# A helical minibinder against a PrtN family protein

The starting design was a 64-residue minibinder that laid three helices against a pyocin activator PrtN family protein from Pseudomonadota.

Target sequence: MSISLREAFLDAILDGTLGKGLLVTRQEVIALFPGFSENYKKVFLSNSEMSTATHSPTYKKFTQRVSDGIYRVHPQVLVERLSEREQQLAG

Starting design: MSLAEELKGYSDKEIADTLNEYLRLFQNGSPAMKAKVKDVFGEDLDSDYFDELIAAKIKEVKSL

Structure prediction before any mutation:
């Protein structure tokens, strides 16, 4: 199975190749992930944005808009991705 | 904008839960991830007093 944009995105943050802290820009997503359509990348952060009525992420909703084109990634989904990677690598 | 300003308006539970997730990233992350968490907090992190760090950050948020 090919890796999803969500997985590639979270892995890049965890590996330190993407973002300043947990802040990520729309332009960074478009520039960094060539294996995905430009339209999908353009809307990825906004389509993943959490409701303003909740401060808890879900699998699909885990960013918070800080300013135009700039989003913070909730730490919980990064912790969950770390656990997934550890399970995949655990021997 | 500081982490405390981003957390303004959160309940005490939401603040604590969010801060604990950051600290789990720090504890379990690669050196690159640890550096990112330090940048978010804007200060040095020491695993020996995470509880004190959480309490101080909650107080900072409530003072806004």

Binder helix 2 ran along a target helix, with Thr18, Glu21, Tyr22, Arg24 and Leu25 covering the target's Pro75, Gln76, Leu78 and Val79. On one side, binder Glu6 formed a salt bridge with target Arg72, while binder Tyr10 and Glu14 met target His55. On the other, binder Met33 rested on target Leu14, and binder Lys36 hydrogen-bonded to the backbone of the target loop around Gly19. Every structure here was modelled, and every verdict on binding is a prediction from those models, not a measurement.

## The central helix and the target strands

The mutant E21Y+Y22Q+M33V was predicted to bind far worse than the start. The original side chains had covered target Pro75, Gln76, Leu22 and Leu14. Lost nonpolar packing is a plausible cause, but the mutant could not be placed reliably, and the three effects could not be separated.

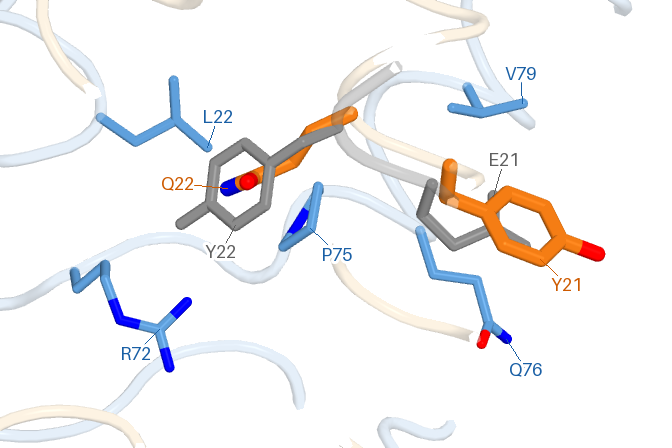
E21Y and Y22Q laid onto the earlier pose, with old side chains in gray, new ones in orange, and target residues including Leu22, Pro75 and Gln76 in blue. Here and below, any dashes link polar atoms that lie close in one sampled model; the text follows the consensus of the predictions, so the two can differ.

E6Y left predicted affinity about the same, and the start remained the parent sequence. The tyrosine gave up the salt bridge but lay against target Gln64, Val66 and Arg72, so broader packing may have paid for the lost charge pair.

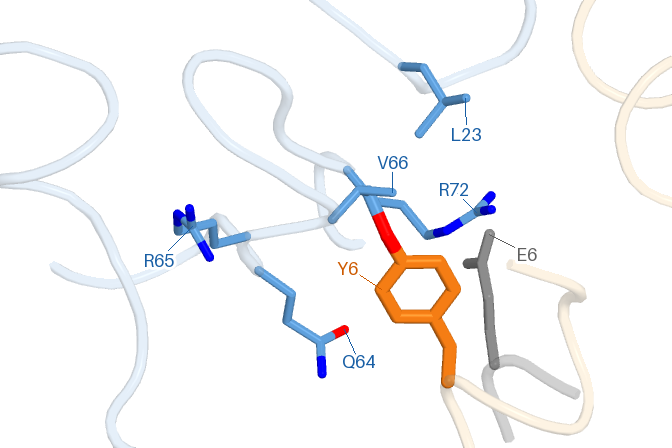
E6Y beside target Gln64, Val66 and Arg72.

N28I was expected to enhance affinity and was carried forward. Asparagine had only grazed target Leu82, whereas isoleucine packed against it, probably because a branched hydrocarbon suits a leucine neighbour better than a polar amide does. Farther away, binder Glu6 and Tyr10 gained packing on target Val66 and Gln64, and binder Glu14 gained a hydrogen bond to the His55 backbone.

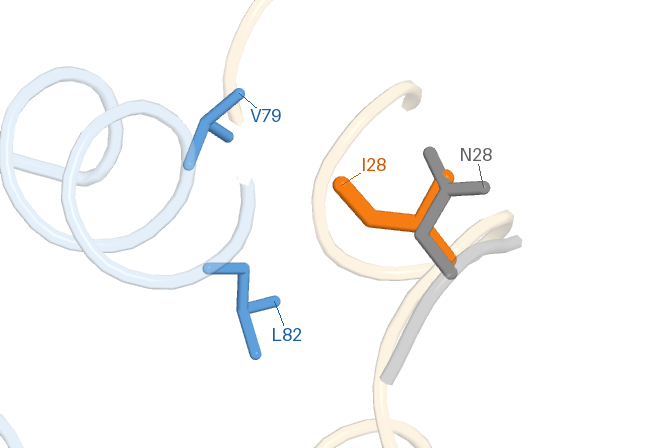
N28I beside target Val79 and Leu82.

With E6L, predicted affinity fell steeply. In the parent sequence, Glu6 had paired with target Arg72, touched Val66 and bonded to Gln64 through its backbone; the mutant had no dependable placement. Since tyrosine had been tolerated, charge loss alone seems an incomplete explanation. Leucine may have supplied neither the charge pair nor a ring's broad surface.

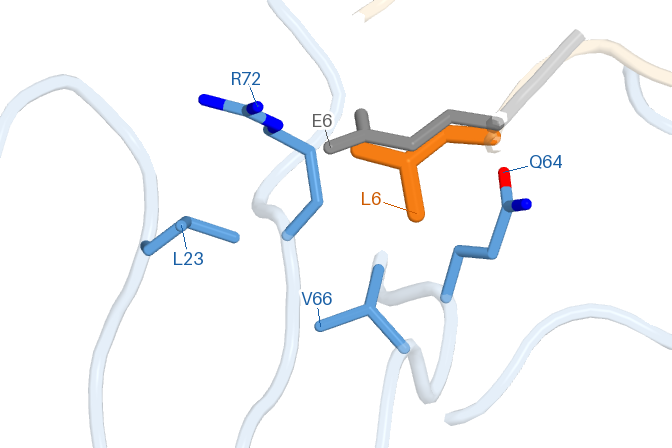
E6L laid onto the earlier pose, near target Gln64, Val66 and Arg72.

E21N made no clear difference to predicted binding and was set aside. The shorter, neutral side chain still met target Pro75 and Gln76 and also reached Val79, suggesting that this position did not need a negative charge.

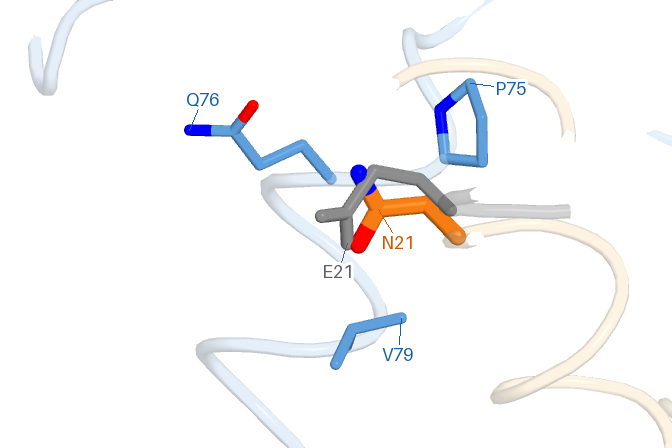
E21N against target Pro75, Gln76 and Val79.

## The flanks at target His55 and Gly19

Y10Q was predicted to bind worse than the parent sequence. Glutamine stayed against target His55 but lost the tyrosine's packing and hydrogen bond with Gln64, and binder Glu14 lost its bond to the His55 backbone. The long, rigid aromatic side chain probably spanned the two target residues more effectively.

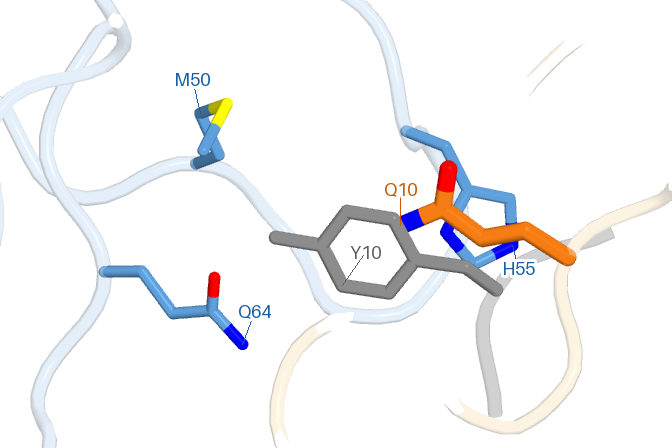
Y10Q among target Met50, His55 and Gln64.

M1Y+E6K+E14N was expected to reduce affinity greatly. Binder Met1 had only brushed target Val66, but Glu6 had held Arg72 and Glu14 had bonded to His55. A lysine facing an arginine could be repelled, and asparagine has less reach than glutamate. Both explanations are conjecture, as no convincing complex emerged.

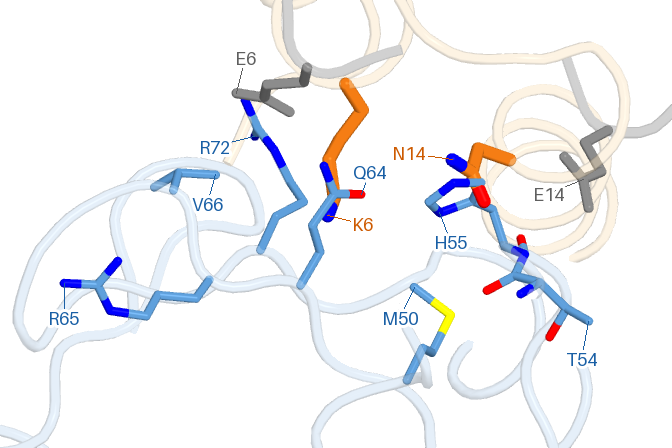
E6K and E14N laid onto the earlier pose, near target His55, Gln64 and Arg72.

The mutant E6Y+L25F+K36E was far inferior by the score, and its position on the target was uncertain. E6Y alone had been neutral in the starting design, which casts suspicion on the other edits or the combination. Phenylalanine might have crowded the site binder Leu25 filled among target Pro75, Leu78 and Val79. Glutamate, unlike binder Lys36, had no side-chain donor to offer the backbone carbonyls of the target loop.

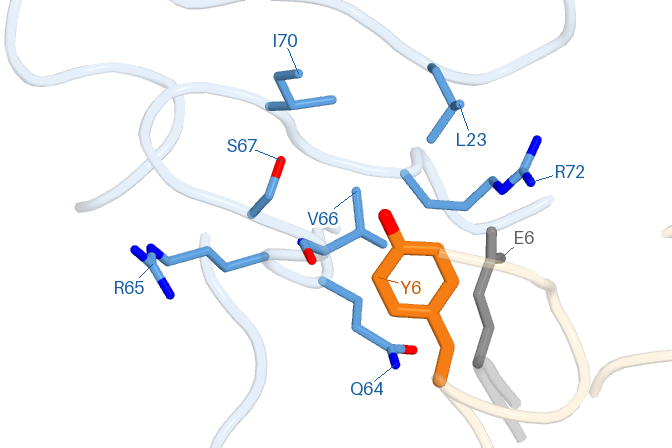
E6Y laid onto the earlier pose, near target Gln64, Val66 and Arg72.

With M1Q+E21N+K36Q, predicted affinity rose sharply, and this mutant became the parent sequence. Binder Gln1 settled against target Val66, and Asn21 kept the contacts with Pro75 and Gln76. Binder Gln36 retained hydrogen bonds to the backbone of target Leu18 and Gly19, traded the one to Gly21 for one to Leu22, and packed along Gly19, Lys20 and Leu22. Nearby, binder Asp39 gained a salt bridge with target Lys20, and binder Val40 met Gly21, although Tyr10 lost its packing on target Gln64.

A neutral amide may suit this loop because it donates hydrogen bonds without bringing a positive charge near target Lys20. E21N alone had changed little, but neither of the other edits was tested separately, so the credit belongs to the set.

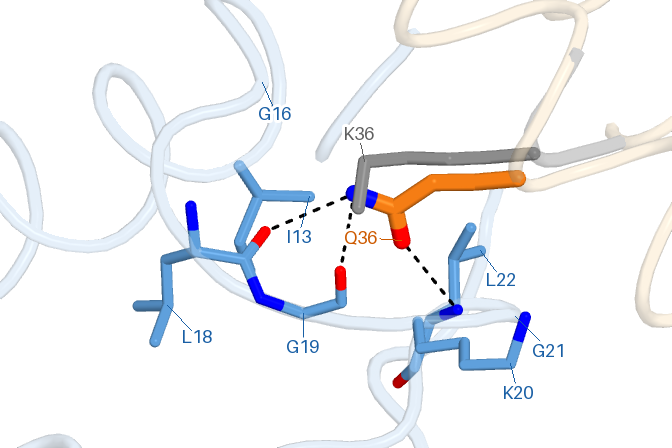
K36Q at the target loop containing Leu18, Gly19, Lys20, Gly21 and Leu22.

E6Q+D39S+V40L was expected to hurt binding. Binder Gln6 hydrogen-bonded to target Gln64 and Arg72, but the salt bridges to Arg72 and Lys20 were both gone. Binder Ser39 and Leu40 made only glancing contacts, where Asp39 and Val40 had sat against the loop. The new hydrogen bonds apparently did not cover these combined losses.

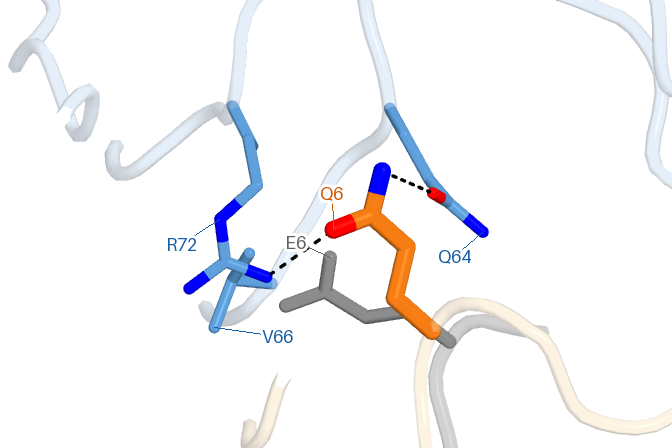
E6Q beside target Gln64, Val66 and Arg72.

## The face over target Pro75 and the helices around it

E6D+Y10Q+L25S was predicted to bind much worse, with no trustworthy arrangement to inspect. Y10Q had already hurt on its own. In addition, aspartate shortened the side chain reaching for target Arg72, and serine removed the hydrocarbon that had covered Pro75, Leu78 and Val79. All three could have contributed.

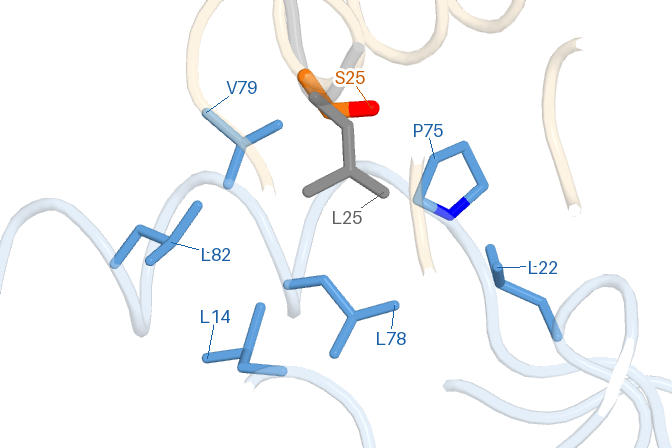
L25S laid onto the earlier pose, near target Pro75, Leu78 and Val79.

Predicted affinity also fell heavily for E6S+Y22R+R24A. These edits removed the acid paired with target Arg72, the ring on Pro75 and the long side chain lying on Val79. The mutant's binding mode was unresolved, so the loss could not be assigned to any one of them.

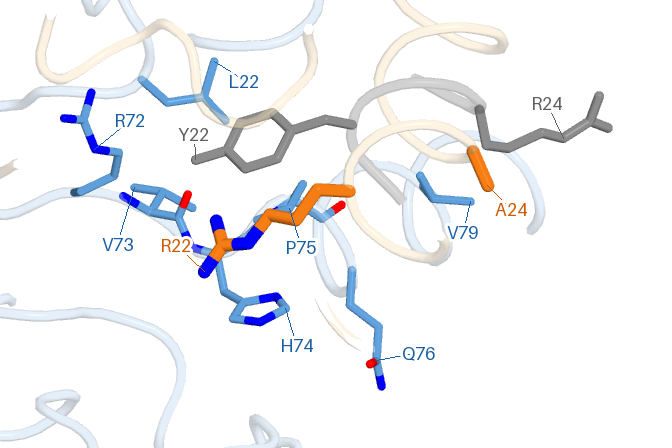
Y22R and R24A laid onto the earlier pose, near target Leu22, Pro75 and Val79.

T18S was about level with the parent sequence by the score and was not kept. Threonine had rested on target His74 and Pro75, while serine, one methyl group smaller, hardly reached them. That packing seems to have contributed little.

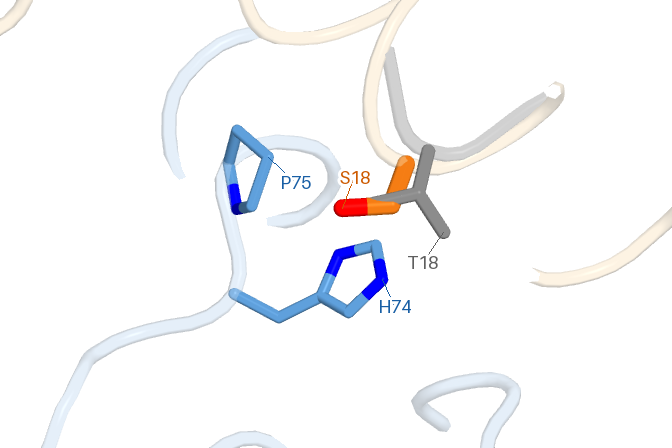
T18S beside target His74 and Pro75.

L7F was expected to help binding and joined the parent sequence. Neither leucine nor phenylalanine made a consistent target contact, so direct interactions did not explain the result. Binder Tyr10 regained its packing on target Gln64, and binder Met33 picked up target Leu22. The larger side chain may have adjusted how the binder's helices sat together.

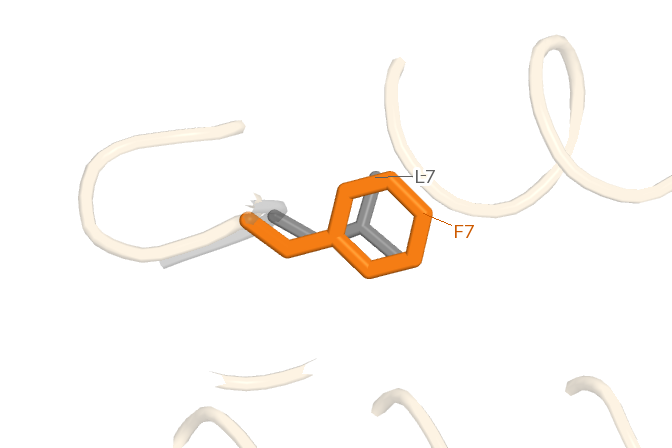
L7F in the binder, with no target residue close enough to be drawn.

N21Y+Y22L+I28K was inferior by the score. Binder Tyr21 added a contact with target Val79. The leucine at binder position 22 kept Pro75 but lost target Leu22, which binder Leu25 and Val40 now touched. Binder Lys28 only skimmed target Leu82 and Glu86. Losing the isoleucine's packing would fit the earlier N28I result, though this mutant did not isolate it.

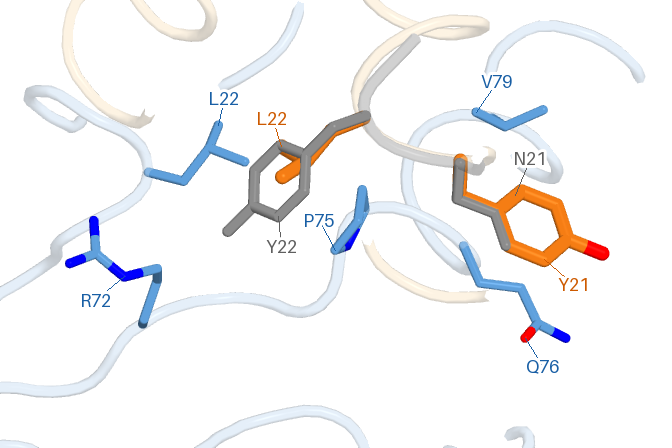
N21Y and Y22L near target Leu22, Pro75, Gln76 and Val79.

N21S left predicted affinity essentially unchanged, so asparagine stayed. Serine met target Pro75 and Gln76 just as asparagine and glutamate had, suggesting that polar side chains of several sizes fit here.

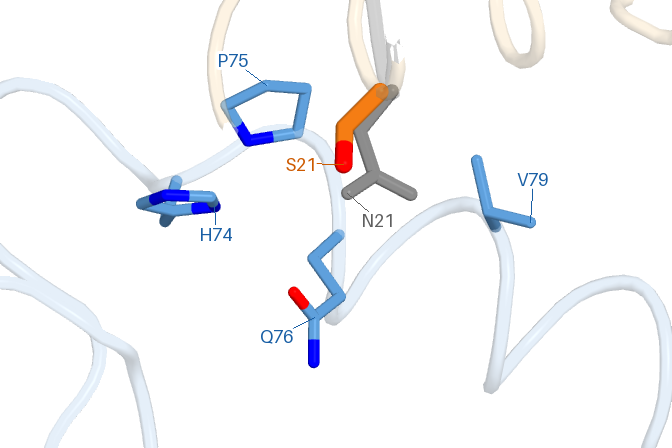
N21S against target Pro75 and Gln76.

## The whole interface

The best design of the series carried M1Q+L7F+E21N+N28I+K36Q. It was predicted to bind far better than the start, and its interface was modelled with confidence.

Final design: QSLAEEFKGYSDKEIADTLNNYLRLFQIGSPAMKAQVKDVFGEDLDSDYFDELIAAKIKEVKSL

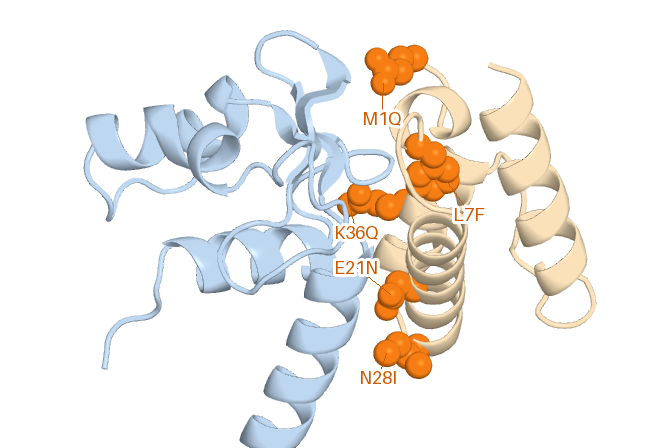
The final complex, with the target in pale blue, the binder in pale orange and the side chains that differ from the start as orange spheres.

The predictions favored a largely nonpolar centre on helix 2: binder Tyr22 over target Leu22 and Pro75, Leu25 among Pro75, Leu78 and Val79, and Ile28 against Leu82. Of these, only position 28 was tested alone. At the target's Gly19 loop, they favored a set that included a neutral hydrogen-bond donor at binder position 36, with Asp39 facing target Lys20 and Val40 on Gly21. On the other flank, they favored binder Tyr10 spanning target His55 and Gln64, Phe7 as indirect support, and Glu6 paired with target Arg72, although tyrosine had served about as well at position 6 in the starting design.

Binder positions 18 and 21 tolerated small polar residues. The clearest things to avoid were leucine at position 6 and glutamine at position 10. On the weaker evidence of combined edits, the predictions also disfavored putting strongly polar or charged residues at positions 22, 25 and 28, placing an acid at position 36, or giving up both salt bridges together.